# Side-chain variation in a minibinder against *Streptomyces* sigma-70 region 4

Region 4 of *Streptomyces* sigma-70 poses a problem of mixed chemistry. Its helices expose long runs of aliphatic side chains, interrupted by charged residues and a polar loop, so a binder must cover the hydrophobic surface without stranding polar groups. The structures and outcomes described here are computational predictions, and none has been checked by experiment.

Target sequence: MARIGPYSHSMTDTLEARATSLIAAIKEISDDVERYQAVKNLEAQLDANLKDVKAEIARNLHEGRSWQQVGDLLGVTGSRAEQISRASR

Starting 82-residue minibinder: QSPKMSKKEAAEAIPKALKAIANFKKELVKQATDNEGGKTDKEALKDVNKLYSEFISMIKDFVKNAGPEAAAKFVQGLKHIP

Predicted complex (target, then binder):
């Protein structure tokens, strides 16, 4: 039995389950205005947090690569890759 | 530091992780447009904040364990999530 395979499958199944539980919890906010505000706050937080994730990935890729090589891996220019790496500093 | 996922595991997991994020974002927008009346519920909001924190932490752990090349593909995939 491939131990490594169940790890990746279990991680993504758990991620999907957490997203489902999160949506269910949002539905429990009975006030329409409060629920709207919570949704807008989460949208903003998700965007910010994913930007931080992208920045850290770009910095890690640069440890052994030029910015042009990082850009090639990310599908952007080298200059853009460097900008991405600095977004959360 | 060695990633915990093999390259094959990471490649198979990337589209699933991106799908989970895309579906979450899509469902989140739907909740902003649904109208369900009721009262403010501080406990529900506390649960939402806790579950979100866990969700984002799991994404961070996933990309750390997937390794840098798979993480790059993850970033490429994020560009397709509206």
């Amino acid at each position: 039995m491939a131990r490594i395979g169940p790890y990746s499958h279990s991680m993504t199944d758990t991620l999907e389950a957490r997203a489902t539980s999160l949506i269910a919890a949002i539905k429990e906010i009975s006030d329409d205005v409060e629920r709207y505000q919570a949704v807008k706050n989460l949208e903003a937080q998700l965007d910010a947090n994913l930007k931080d994730v992208k920045a850290e990935i770009a910095r890690n890729l640069h440890e052994g690569r030029s910015w042009q090589q990082v850009g090639d891996l990310l599908g952007v220019t080298g200059s853009r890759a460097e900008q991405i790496s600095r977004a959360s500093r | 530091q060695s990633p915990k996922m093999s390259k094959k595991e990471a490649a198979e997991a990337i589209p699933k992780a991106l799908k989970a994020i895309a579906n979450f974002k899509k469902e989140l927008v739907k909740q902003a447009t649904d109208n369900e009346g009721g009262k403010t519920d501080k406990e529900a909001l506390k649960d939402v904040n806790k579950l979100y924190s866990e969700f984002i932490s799991m994404i961070k752990d996933f990309v750390k364990n997937a390794g840098p090349e798979a993480a790059a593909k993850f970033v490429q995939g994020l560009k397709h999530i509206p």

Every edit is made in the binder, and each mutant is compared with the template, the best design up to that point.

## 1. Glu9Leu

Glu9, in the binder's first helix, rests against target Ile4 and Ser8 and hydrogen-bonds to the backbone of Gly5. Predicted binding under Glu9Leu is preserved. Leucine only grazes target Ser8, which suggests that the original contacts contribute little. The template stays.

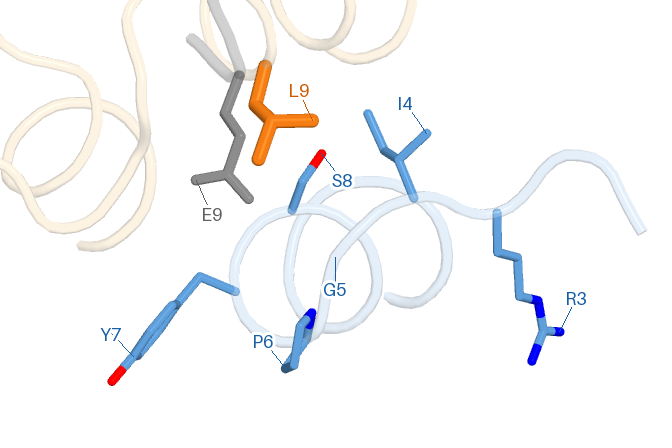
Glu9Leu near target Ile4, Gly5 and Ser8, with the old side chain gray, the new one orange and target residues blue. Each close-up shows one of several predicted models, with close polar atoms joined by dashes; the discussion ignores those that don't recur across predictions.

## 2. Glu36Lys

Binder loop residue Glu36 lightly brushes target Lys27 and Ser30. Against the template, Glu36Lys is computed to be equivalent and is not kept. The new hydrogen bond to target Asp32 uses the lysine's backbone, so side-chain charge probably matters little.

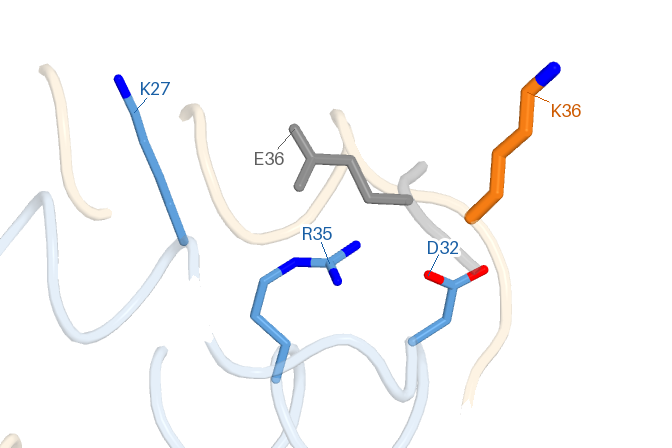
Glu36Lys beside target Lys27, Asp32 and Arg35.

## 3. Glu9Thr+Met58Leu+Ala72Trp

Glu9 meets the target's N-terminal segment, Met58 (second helix) covers target Thr14, Leu15 and Arg18, and Ala72 (third helix) touches target Leu73. Predicted affinity for this mutant falls sharply, and it is discarded.

Thr9 has no stable partner, Leu58 keeps the methionine's contacts, and Trp72 moves onto target Leu74. Binder Val75 loses that leucine, and binder Gln76 loses its hydrogen bond to the target's Leu73 backbone. Tryptophan may displace the third helix, although its effect is not isolated.

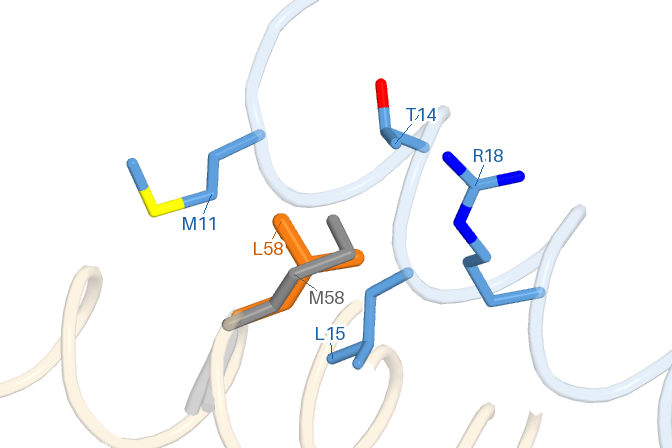
Met58Leu among target Met11, Thr14, Leu15 and Arg18.

## 4. Val75Leu

Val75, in the third helix, sits against target Lys54, Ile57 and Leu74. The mutant is no different from the template in modelled binding and is set aside. Leucine keeps these partners while binder Ala72 loses target Leu73, so the extra bulk seems tolerated without benefit.

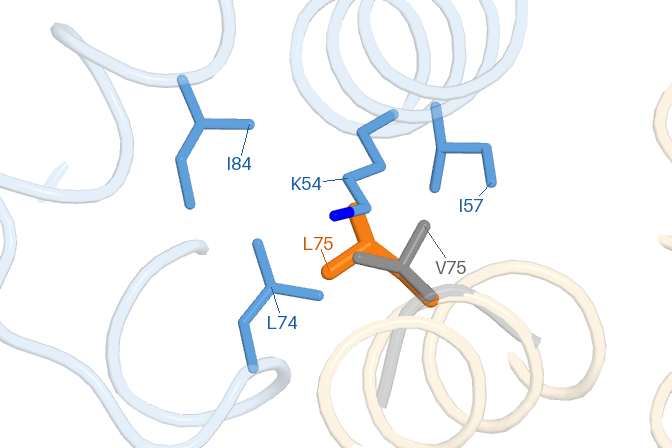
Val75Leu against target Lys54, Ile57 and Leu74.

## 5. Ala13Pro+Leu45Met+Ala71Ser

In successive binder helices, Ala13 skims target Ser8 and Thr12, Leu45 contacts target Ile29, and Ala71 contacts target Ile57. These edits have no net predicted effect and are dropped. Met45 additionally reaches target Ala38, Ser71 keeps its partner, and Pro13 remains marginal. Small gains and losses may cancel.

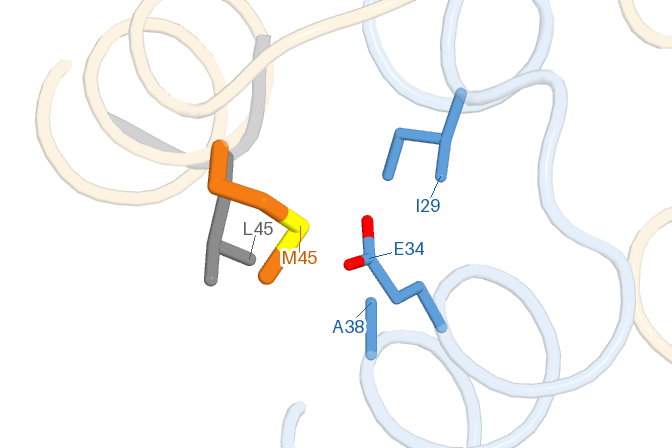
Leu45Met near target Ile29, Glu34 and Ala38.

## 6. Phe55Leu

Phe55, in the second helix, covers target Leu15 and Ala19. Expected affinity after Phe55Leu is unchanged, and the template stands. Leucine covers the same residues, suggesting that an aliphatic group suffices.

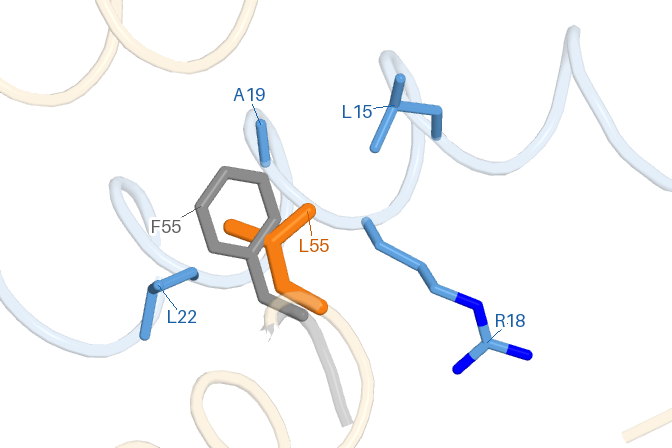
Phe55Leu facing target Leu15 and Ala19.

## 7. Gln31Ala

Gln31, late in the first helix, lies against target Ile23, Ile26 and Lys27. Predicted binding under Gln31Ala is improved, and the mutant becomes the template. Alanine gives up target Ile23 but gains a backbone hydrogen bond to target Arg35, while binder Asp34 forms a salt bridge with target Lys27. The smaller, helix-favoring residue may let the adjoining loop settle closer.

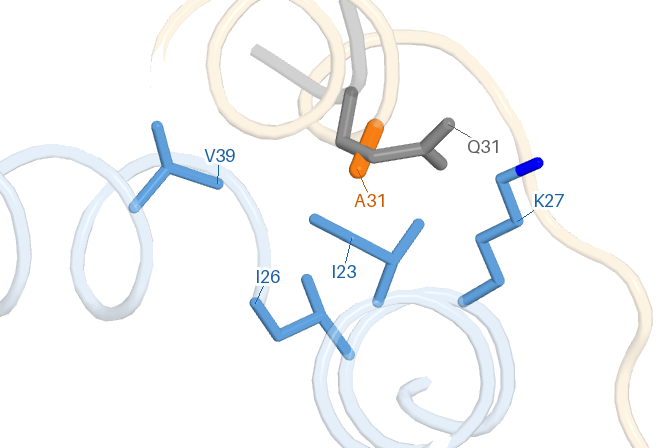
Gln31Ala beside target Ile23, Ile26 and Lys27.

## 8. Thr33Tyr

Thr33 ends the first helix, just within reach of target Arg35. Relative to the template, Thr33Tyr is computed to be better and is carried forward. Tyrosine makes only glancing contact with target Arg35 and Tyr36. An aromatic ring could suit these neighbors, but such slight contacts do not explain the gain.

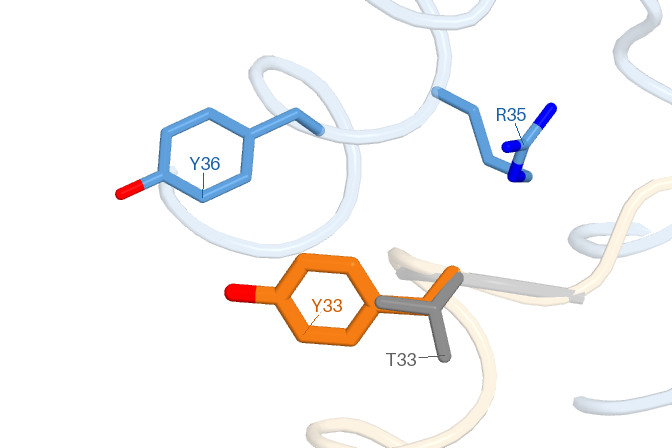
Thr33Tyr near target Arg35 and Tyr36.

## 9. Leu28Trp

Leu28, in the first helix, fits against target Val39, Leu42 and Glu43. Predicted affinity for Leu28Trp goes down, so leucine stays. Tryptophan adds contact with target Leu46 and a hydrogen bond to Glu43, but binder Asn35 loses its bond to the target's Ser30 backbone. The large ring may disturb the seating of the binder loop.

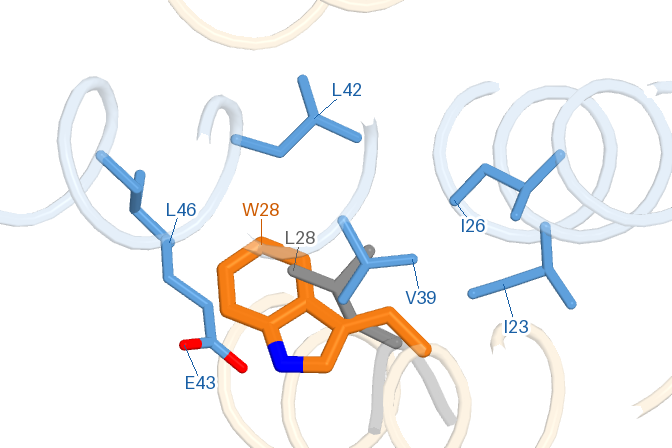
Leu28Trp among target Val39, Leu42, Glu43 and Leu46.

## 10. Ala20Ile+Asp41Ser+Phe62Ile

Ala20, in the first helix, touches target Leu15. In the second, Asp41 hydrogen-bonds to target Ser30 close to the acidic Asp31 and Glu34, and Phe62 contacts target Met11. This mutant is predicted to bind more strongly than the template and replaces it.

Ile20 spans target Thr12, Leu15 and Glu16, and binder Lys16 gains a salt bridge to that glutamate. Ser41 sheds both the Ser30 bonds and the like-charge pairing, while Ile62 keeps its partner. Fuller packing and reduced repulsion are plausible causes, but their shares cannot be separated.

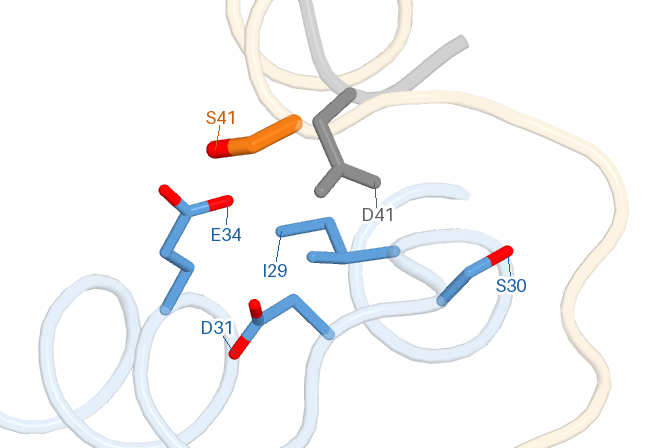
Asp41Ser beside target Ser30, Asp31 and Glu34.

## 11. Met58Ser

Met58 now lies across target Met11, Thr14 and Leu15. Changing it to serine has no net effect on modelled binding, and methionine is retained. Ser58 hydrogen-bonds to target Arg18, and binder Glu69 pairs with target Arg65, perhaps offsetting the lost packing.

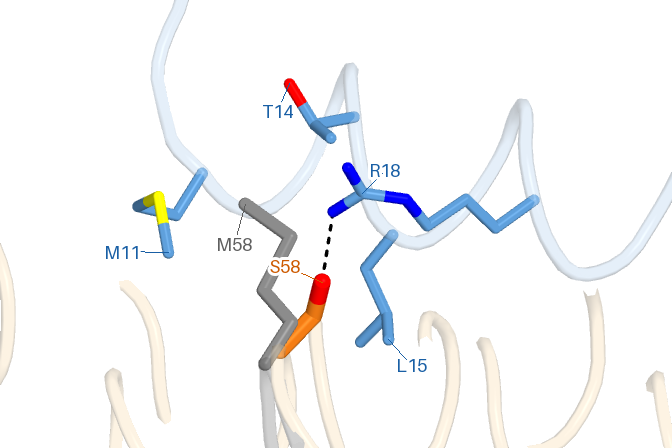
Met58Ser near target Met11, Leu15 and Arg18.

## 12. Glu12Lys+Glu27Asn+Asn35Gly

In the first helix, Glu12 has no lasting partner and Glu27 touches target Ile23. Loop residue Asn35 hydrogen-bonds to target Ser30 and Asp32. Expected affinity after these edits is unchanged, and none is kept. Lys12 and Asn27 behave like their predecessors. Gly35 loses the hydrogen bonds, but a new salt bridge from binder Glu36 to target Lys27 may compensate.

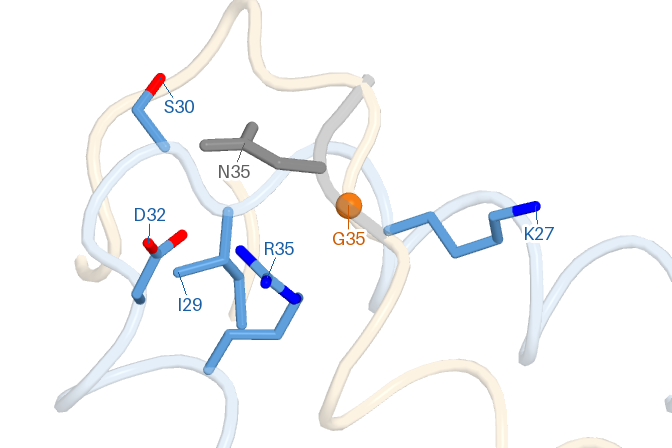
Asn35Gly beside target Ser30, Asp32 and Arg35.

## 13. Tyr52Asn

Tyr52, in the second helix, contacts target Leu22, Leu42, Gln45 and Leu46, hydrogen-bonding to the target backbone and Asn49. Predicted binding under Tyr52Asn is preserved, and the template remains. Asparagine still touches target Leu22 and Leu42 and bonds to Gln45, which may be enough to replace the ring.

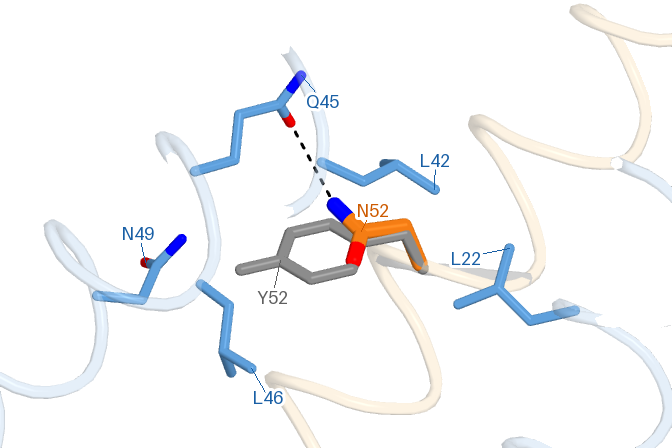
Tyr52Asn among target Leu22, Leu42, Gln45 and Asn49.

## 14. Asp34Glu

Loop residue Asp34 forms a salt bridge with target Lys27 and a backbone hydrogen bond to target Arg35. Asp34Glu is computed to be equivalent to the template and is not adopted. Glutamate reproduces these interactions, so either acid apparently serves.

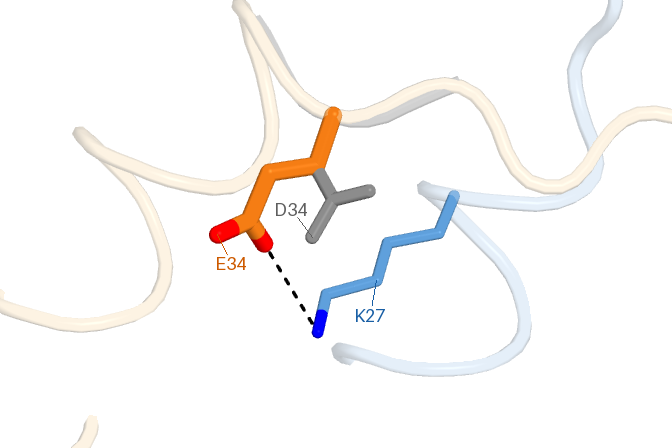
Asp34Glu facing target Lys27.

## 15. Asn35Gly+Glu36Lys+Val48Ile

Asn35 engages target Ser30, Asp32 and Arg35, and Glu36 pairs backbone to backbone with target Lys27. Val48, in the second helix, nestles among target Leu22, Ala25, Ile26 and Leu42. Predicted affinity stays the same, as does the template. Lys36 and Ile48 preserve their contacts while Gly35 largely disengages, suggesting that the asparagine is dispensable.

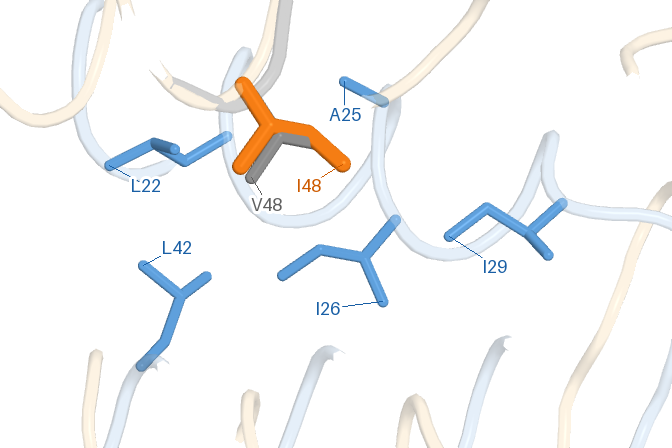
Val48Ile among target Leu22, Ala25, Ile26 and Leu42.

## 16. Phe24Leu

Phe24, in the first helix, spans target Ala19, Leu22, Ile23 and Leu46. The mutant is no different from the template in predicted binding and is set aside. Leucine retains only target Leu22 and Ile23, so partial hydrophobic cover may suffice.

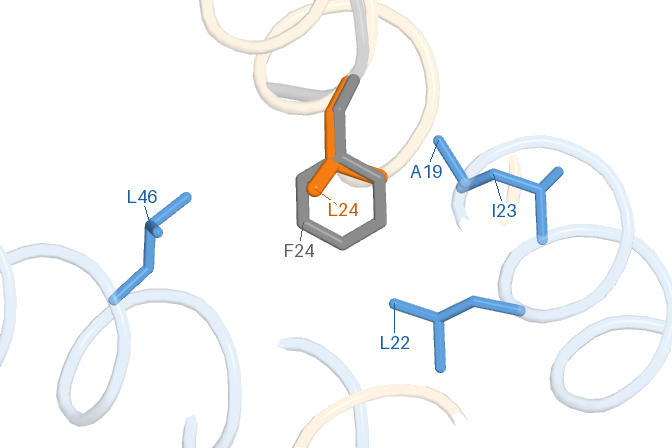
Phe24Leu against target Ala19, Leu22, Ile23 and Leu46.

## 17. Phe24Ile

The same ring, over the same hydrophobic patch, is changed to isoleucine. No net effect on computed binding follows, and phenylalanine stays. Ile24 reaches target Ala19 and Ile23 and, as with leucine, binder Leu28 loses target Val39 and Glu43. The patch seems tolerant of different nonpolar shapes.

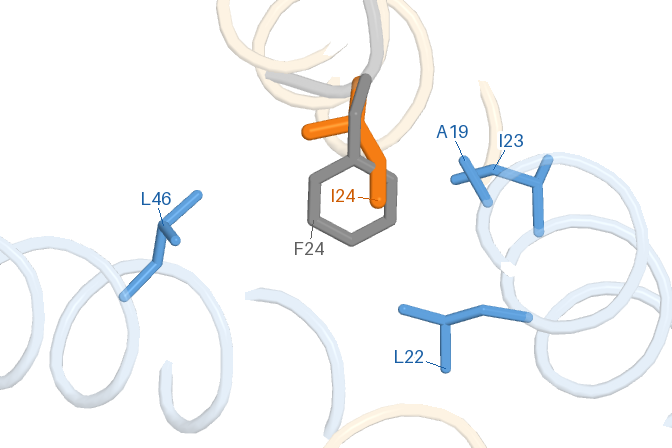
Phe24Ile against target Ala19, Leu22, Ile23 and Leu46.

## 18. Glu36Ser

Glu36 leans on target Lys27, their backbones hydrogen-bonded. Expected affinity after Glu36Ser is unchanged, and the edit is dropped. Serine adds bonds to the backbones of target Lys27 and Glu28, while binder Asn35 loses its bond to target Asp32, possibly an even exchange.

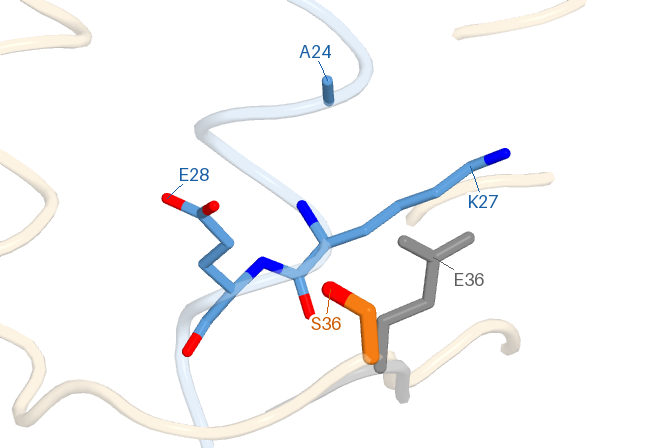
Glu36Ser near target Ala24, Lys27 and Glu28.

## The best design and the preferences of the site

The best design carries Ala20Ile+Gln31Ala+Thr33Tyr+Asp41Ser+Phe62Ile. It is predicted to bind far better than the start, with a confidently modelled interface.

Final sequence: QSPKMSKKEAAEAIPKALKIIANFKKELVKAAYDNEGGKTSKEALKDVNKLYSEFISMIKDIVKNAGPEAAAKFVQGLKHIP

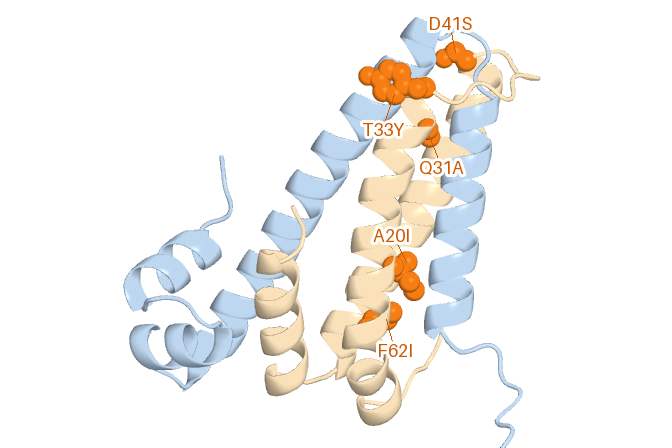
The final complex, with the target pale blue, the binder pale orange and side chains that differ from the start as orange spheres.

The predictions favor a hydrophobic face built from binder positions 20, 24, 28, 48, 51 and 55, covering the target helices around Leu15, Leu22, Ile23 and Leu42. Binder Val75 extends it to target Ile57 and Leu74. Aliphatic residues can stand in for the ring at binder position 24 or 55, and smaller hydrogen-bonding residues are tolerated at 52 or 58.

Near the target's polar loop, the predictions favor a binder with alanine at 31, tyrosine at 33 and an acid at 34 facing target Lys27. The binder loop that follows bonds largely through its backbone and accepts varied side chains at 36. Neutral Ser41, beside the target's acidic patch, is favored in combination with Ile20 and Ile62.

The main thing to avoid appears to be excess bulk. Tryptophan at binder position 28 lowers predicted affinity despite its added contacts, and tryptophan at 72 is suspect, though seen only alongside other edits.